The target is the RlpA-like double-psi beta-barrel domain-containing protein of Mycena albidolilacea.

Target sequence: MVQTILAASFYDPNGGTGACGSVLQNSDFIVALGEDTWANGAHCGATVPVTYNGHSISVTVADRCPGCNSLHGAHSIDLSRGAISALDSNYENDGIITVQWTLP

Starting minibinder sequence: NSEEKRKEKEKLIVKQLQILRSFFKENGVDDKIEEEDIYELIEAAVNNDADKIEEKVAEVSEELGLPPEVERDLRHMLRMFMNLIKPLQ

Backbone model:
Amino acid sequence: MVQTILAASFYDPNGGTGACGSVLQNSDFIVALGEDTWANGAHCGATVPVTYNGHSISVTVADRCPGCNSLHGAHSIDLSRGAISALDSNYENDGIITVQWTLP
Amino acid sequence: NSEEKRKEKEKLIVKQLQILRSFFKENGVDDKIEEEDIYELIEAAVNNDADKIEEKVAEVSEELGLPPEVERDLRHMLRMFMNLIKPLQ
Repeated sequence: MVQTILAASFYDPNGGTGACGSVLQNSDFIVALGEDTWANGAHCGATVPVTYNGHSISVTVADRCPGCNSLHGAHSIDLSRGAISALDSNYENDGIITVQWTLP
Repeated sequence: NSEEKRKEKEKLIVKQLQILRSFFKENGVDDKIEEEDIYELIEAAVNNDADKIEEKVAEVSEELGLPPEVERDLRHMLRMFMNLIKPLQ
């Protein structure tokens, strides 16, 4: 898969059950996939590197983000608070960041 | 600057209204949802009021008979929108 530059927002799962079936905490390193990449859960459990300004982390696909593509554009994702805070110390003020990633 | 942030904020609110209207239509409840409920959902997010979001999402979901997965989607959209709008205020 070719690396894609895309918008990443963030959210708090707050102990809810994600669309892949697992209970998700705000500190988990997980990602919610936008509408165009969700593929009916085909990617659940995949571990994917995400890069922001030369910093890389690994996140697990654990959820879906309804409205992501409509609000932020193609291939967009929603990172857990734990994940985005590890990429961008200013994430609260940025709201949305541009990352590189390859879908599994 | 404040004017640029205000304009971007207004643009996002209009987008979110459209997204929510489409969401309710796709879930077959657009003839039941009150326009005021949509505005109240957005207002809670704009006010950065996570407790109010939860309260309104639960209320709307009960009134419309939304399945749990659809209610989760609604909650996710509003909480994400709240995080996006916050730095523009």

All structures and outcomes here were computed, and none was measured.

The first variant, R72Y, changed an arginine on binder helix 4 that only grazed target Thr17 and Ala19. It was predicted to outperform the starting design and became the reference, the design on which further mutations were made. Tyr72 lay against target Gly16, Gly18 and Asp63 and hydrogen-bonded to the aspartate. Glycines leave backbone exposed, which probably suited a flat ring.

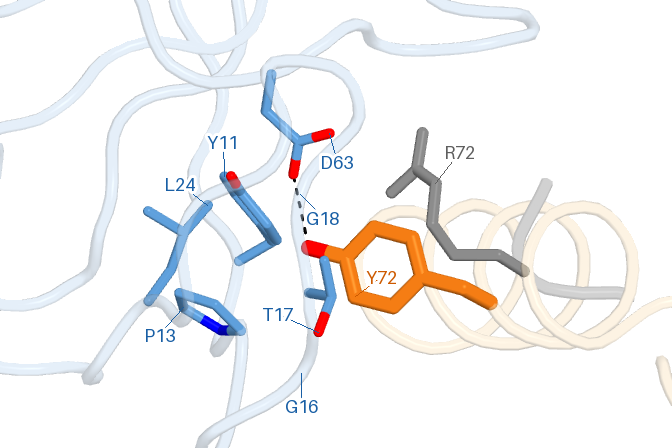
R72Y near target Gly16, Gly18 and Asp63, with the old side chain gray, the new one orange and target residues blue. In every panel, a dashed line is a polar contact in that particular model; only those that persist from model to model count as bonds in the text.

I19L/R79Q changed a helix 1 isoleucine resting on target Ser70 and Leu71, and a helix 4 arginine that brushed target Asp12 and Asn14. The pair was a predicted upgrade and became the reference. Leu19 additionally reached target Gly67, while Gln79 hydrogen-bonded to the backbone of target Asp12. Either could have supplied the gain.

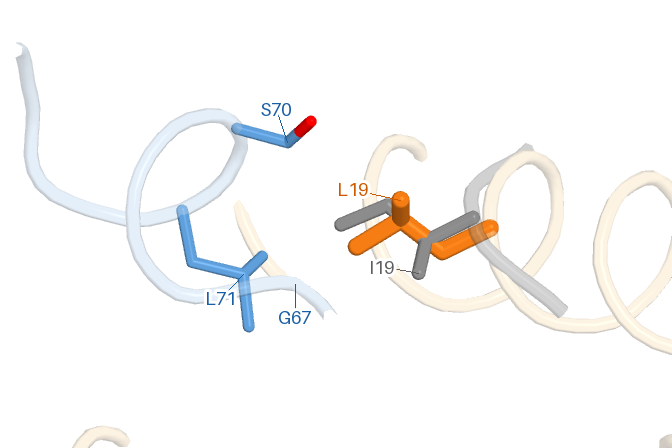
I19L beside target Gly67, Ser70 and Leu71.

Y72Q/Q79L replaced the residues hydrogen-bonded to target Asp63 and Asp12. This variant bound far worse in the model. Both bonds disappeared, as did the ring's packing, and neither replacement appeared to offer much contact in return.

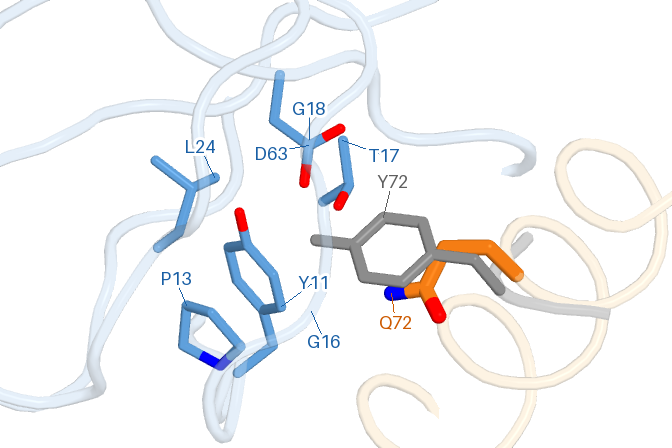
Y72Q near target Gly16, Thr17, Gly18 and Asp63.

K15T/K86R changed two lysines: one on helix 1 against target Leu71, the other on helix 4 salt-bridged to target Glu92. Taken together, they appeared neutral for predicted binding, and the reference stood. Thr15 touched target Ser70 and Leu71, and Arg86 bonded to the Glu92 backbone, so similar contacts probably replaced the old ones.

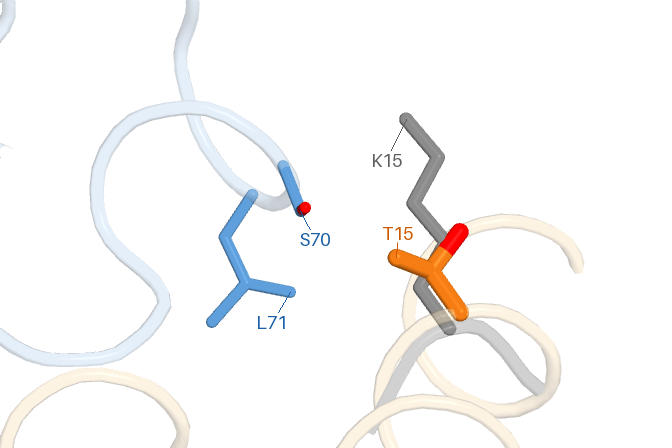
K15T beside target Ser70 and Leu71.

M80L altered a helix 4 methionine nestled among target Ser9, Cys68, Leu71 and Asp78. The binder was expected to bind less avidly than the reference. Leu80 gained target Gly67 but lost Ser9 and Asp78, suggesting that in these surroundings the shorter, branched chain could not match methionine's reach.

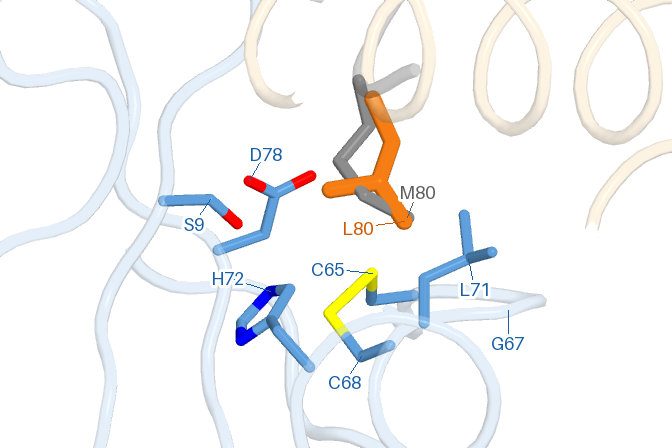
M80L among target Ser9, Gly67, Cys68, Leu71 and Asp78.

K86R, alone, changed the lysine paired with target Glu92. Predicted affinity was maintained, and the mutation was not kept. Arginine formed the same salt bridge, so either positive side chain seemed adequate here.

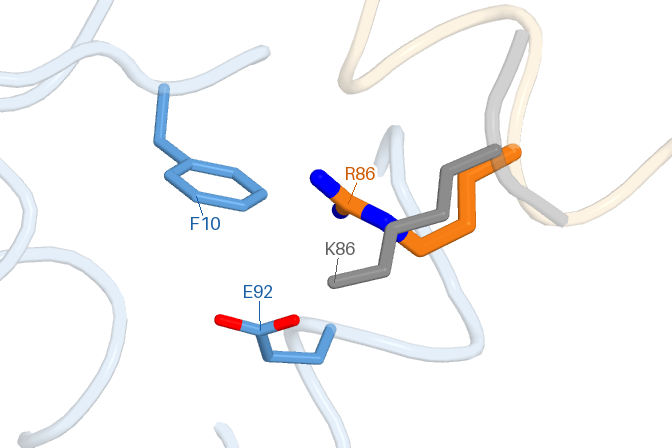
K86R beside target Phe10 and Glu92.

M80L/L84G combined the methionine replacement with removal of a side chain one turn along, which had contacted target Leu71, His72 and Ile96. The variant outperformed the reference in the calculations and took its place. Gly84 made little contact, but Leu80 now met target Cys65, Gly67, Cys68, Leu71 and His72, and binder Phe81 and Asn83 gained packing. Since M80L alone had hurt, L84G made the difference in this pairing, perhaps by letting the helix settle closer.

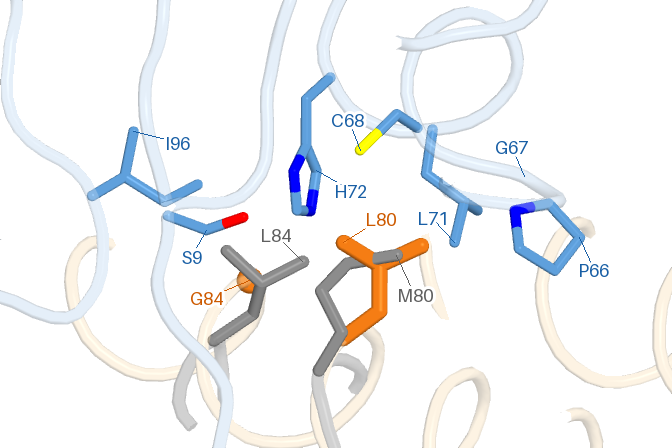
M80L/L84G near target Cys68, Leu71, His72 and Ile96.

E43Q/K86R changed a helix 2 glutamate with no lasting target contact and the lysine that now engaged target Glu92 and Gly95. This was a predicted downgrade. Gln43 remained uninvolved, while Arg86 kept a backbone hydrogen bond to Glu92 but lost the salt bridge. That loss may have mattered, although K86R had been neutral earlier and E43Q was never tested alone.

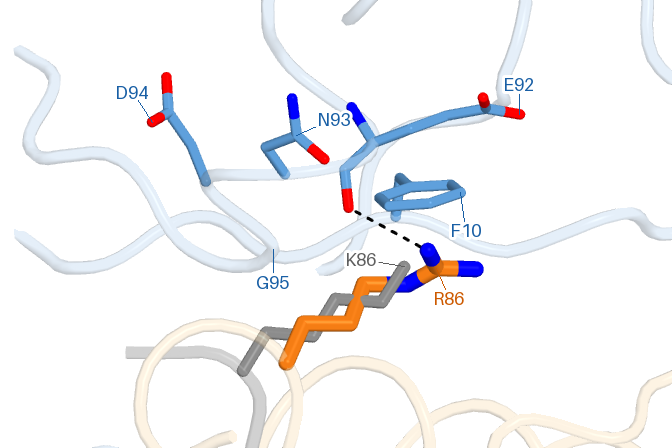
K86R near target Phe10, Glu92 and Gly95.

Q79A/G84A replaced the glutamine touching target Tyr11 and Asp12, and the glycine facing target His72 and Ile96. Modelled binding was far worse. Ala79 lost the glutamine's contacts, and Ala84 added almost none. The missing hydrogen bond was a plausible cause, though the added methyl at 84 could also have disturbed the fit.

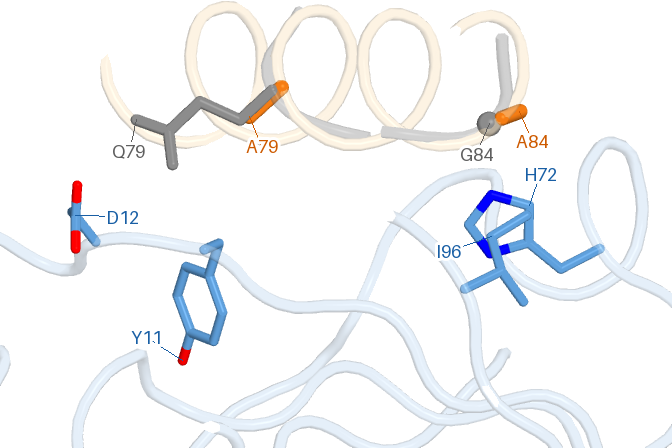
Q79A/G84A near target Tyr11, Asp12, His72 and Ile96.

Q16F/P87A changed a helix 1 glutamine that skimmed target Leu71 and a helix 4 proline against target Ile96. Together they appeared neutral in the prediction and were not retained. Phe16 reached Leu71 as binder Phe81 lost it, possibly an even trade, and Ala87 still touched Ile96.

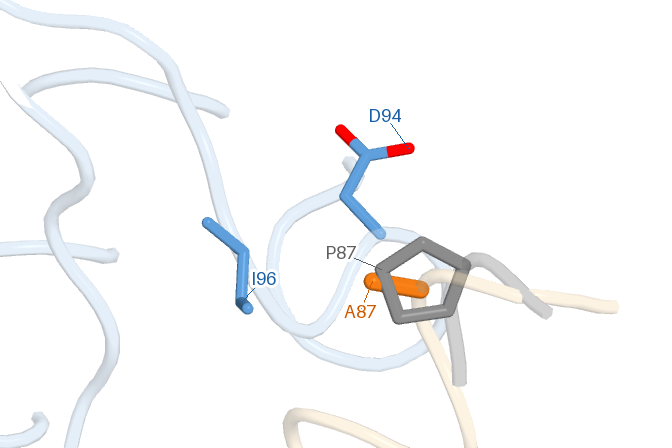
P87A beside target Asp94 and Ile96.

H76W/Q79N changed a helix 4 histidine that lay against target Tyr11 and Cys65 and bonded to Asp78, and shortened the glutamine bonded to target Asp12. The binder was expected to bind far less avidly. Trp76 touched many target residues, but Asn79 lost contact, and binder Tyr72 lost its glycine packing and hydrogen bond. The bulky indole may have gained its contacts at its neighbor's expense.

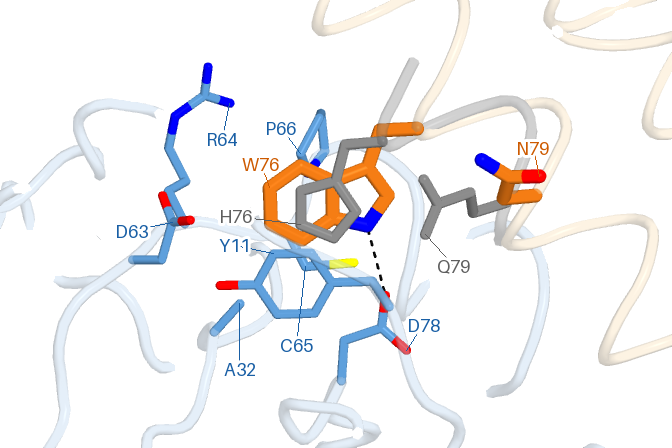
H76W/Q79N near target Tyr11, Asp63, Cys65 and Asp78.

Y72L/D73A removed the ring spanning target Pro13, Gly16, Gly18 and Asp63, along with the adjacent aspartate's salt bridge to target Arg64. Predicted affinity decreased sharply. Leu72 touched target Pro13, Gly16 and Thr17, and Ala73 met target Pro66, but this nonpolar packing apparently could not replace what was lost.

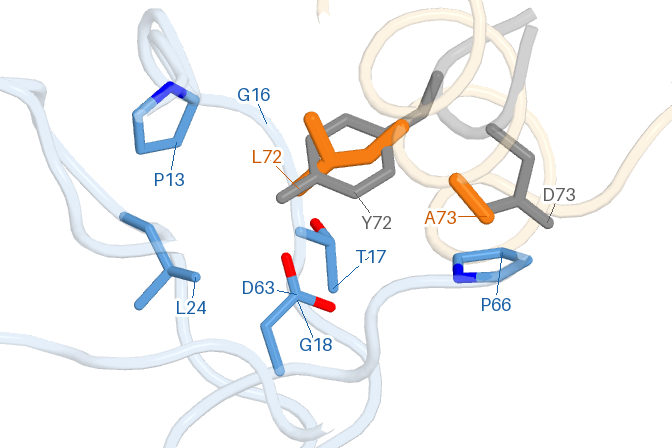
Y72L/D73A near target Pro13, Gly16, Asp63 and Pro66.

L80T/P87I changed the leucine lying along target residues from Cys65 to His72, and the proline on target Ile96. The variant was computed to perform like the reference, which stayed. Thr80 kept both target cysteine contacts and hydrogen-bonded to target Asp78, perhaps offsetting its reduced packing. Ile87 scarcely reached the target.

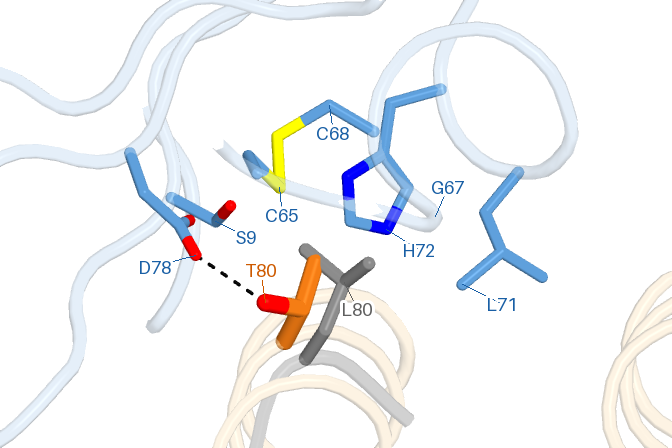
L80T among target Cys65, Cys68 and Asp78.

Y72S/L80A shrank the residues covering the target's glycine patch and its Cys65 to His72 stretch. This was a large predicted downgrade. The binder could not be placed reliably on the target, so no particular contact could be blamed, though trimming two packing sites at once was a plausible cause.

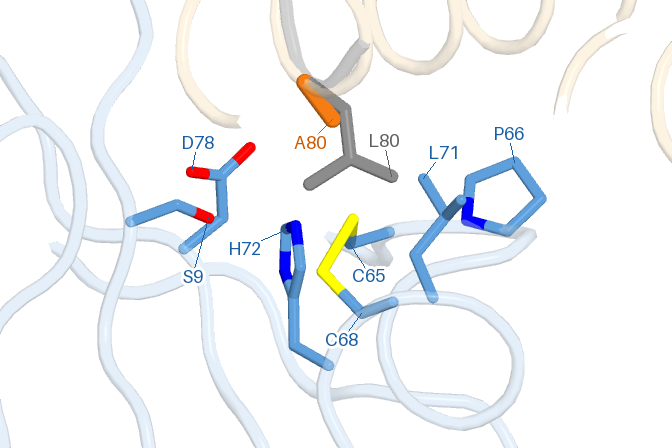
L80A near target Cys65, Cys68, Leu71 and His72.

Y72K/K86R changed the binder's partners for target Asp63 and Glu92. The result was far weaker modelled binding. Lys72 formed a salt bridge with Asp63 but retained packing only on target Gly18, while Arg86 lost its salt bridge and approached the like-charged target Arg81. Both the missing ring and repulsion may have contributed.

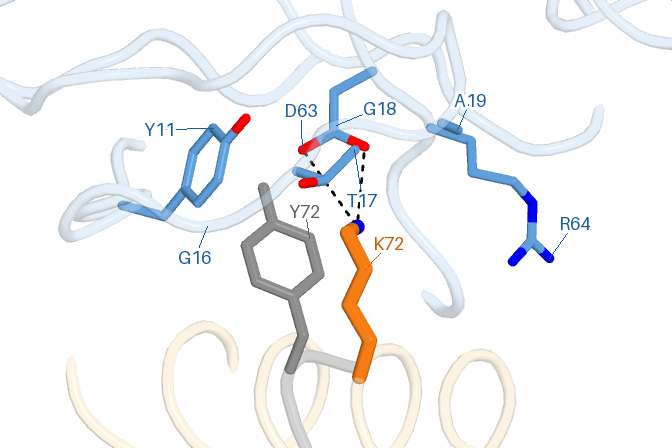
Y72K near target Gly16, Gly18 and Asp63.

Y72P/K86A replaced the same tyrosine and lysine, bonded to target Asp63 and Glu92. Together they appeared to strongly disfavor binding in the model. Pro72 only grazed target Thr17, and Ala86 made no lasting contact. Besides removing interactions, the pair may have strained helix 4, since proline lacks a backbone NH.

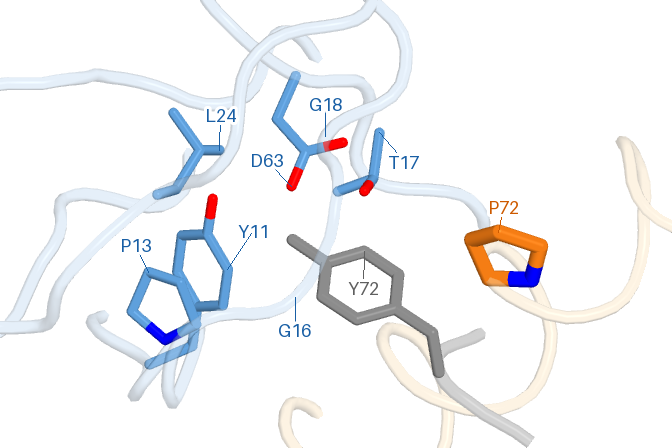
Y72P near target Gly16, Thr17 and Asp63.

E54Y/D73P changed a helix 3 glutamate just within reach of target Asn14 and the aspartate paired with target Arg64. The binder was expected to bind about as avidly as the reference and was not adopted. Tyr54 rested on Asn14, while Pro73 brushed target Pro66. Either the salt bridge was dispensable or the new packing compensated.

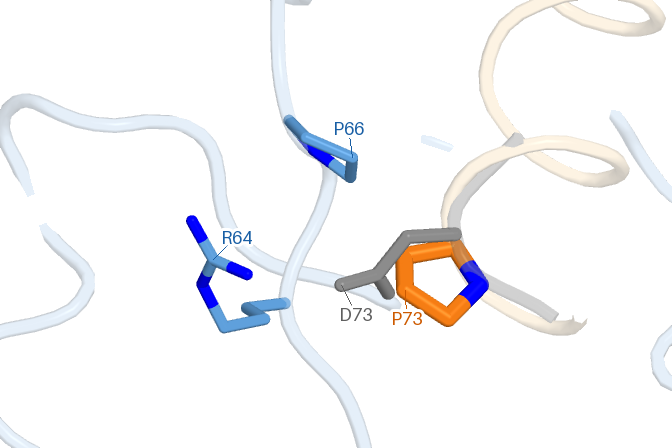
D73P beside target Arg64 and Pro66.

R75E/G84K changed a helix 4 arginine contacting target Asn14 and the Asp12 backbone, plus the glycine facing target His72 and Ile96. Predicted affinity fell steeply. Glu75 bonded to Asn14 instead of Asp12, and Lys84 pressed against His72 and Ile96, while binder Leu12 and Phe81 lost target Leu71. Negative charge near Asp12 or renewed bulk at 84 could have been responsible.

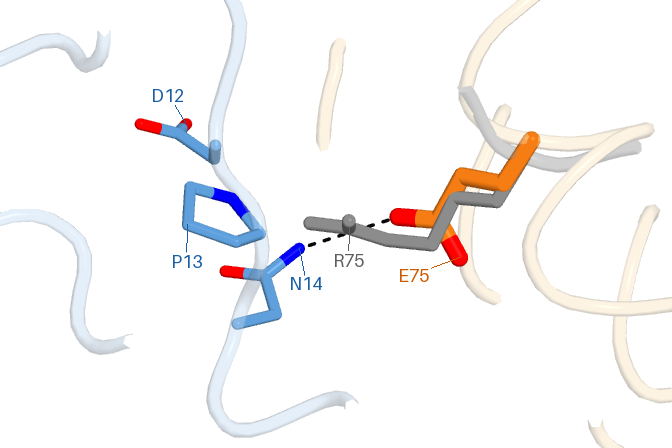
R75E beside target Asp12, Pro13 and Asn14.

Y72S/H76K replaced the two rings hydrogen-bonded to target Asp63 and Asp78. The variant was predicted to underperform the reference. Ser72 had no stable contact, while Lys76 kept target Tyr11, paired with Asp63 and bonded to the backbone of target Arg64. These contacts may have softened the loss, which was smaller than in other variants that replaced Tyr72.

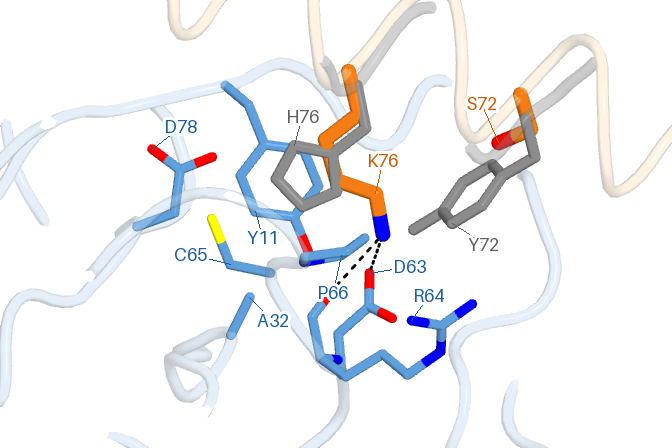
Y72S/H76K near target Tyr11, Asp63, Arg64 and Asp78.

The best design overall carried I19L/R72Y/R79Q/M80L/L84G. It was predicted to bind far better than the start, and its interface was modelled with confidence.

Final sequence: NSEEKRKEKEKLIVKQLQLLRSFFKENGVDDKIEEEDIYELIEAAVNNDADKIEEKVAEVSEELGLPPEVEYDLRHMLQLFMNGIKPLQ

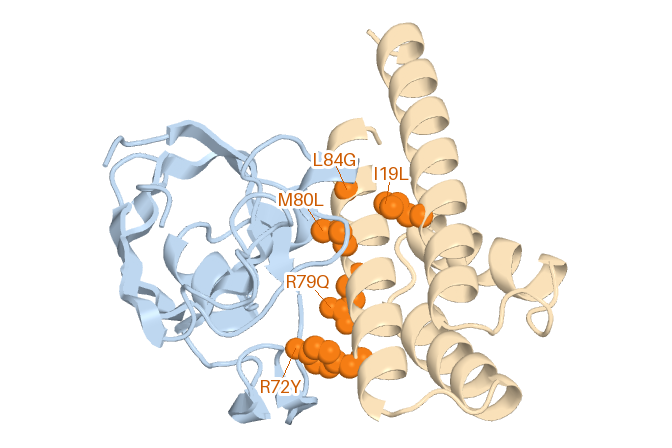
The final complex, with the target pale blue, the binder pale orange and side chains that differ from the start as orange spheres.

The predictions favored an interface carried by binder helix 4, supported by helix 1 leucines 12 and 19 against target Leu71. The clearest preference was for tyrosine at binder position 72, with its ring on the target's glycines and a hydrogen bond to Asp63. Binder Arg75 and Gln79 bonded to the backbone of target Asp12, and binder His76 to target Asp78, although these positions were only tested in double mutants.

Against the target's Cys65 to His72 stretch, the predictions favored binder Leu80 together with Gly84, and threonine at 80 was tolerated in one pairing. Binder Lys86 supplied a positive partner for target Glu92, while binder positions 15, 16, 54, 73 and 87 each accepted a change in some combination. The changes to avoid, judging mostly from paired mutations, were removing the ring at 72, reversing the charge at 75, enlarging 76, giving up glutamine's polar reach at 79, and restoring a side chain at 84 beside Leu80.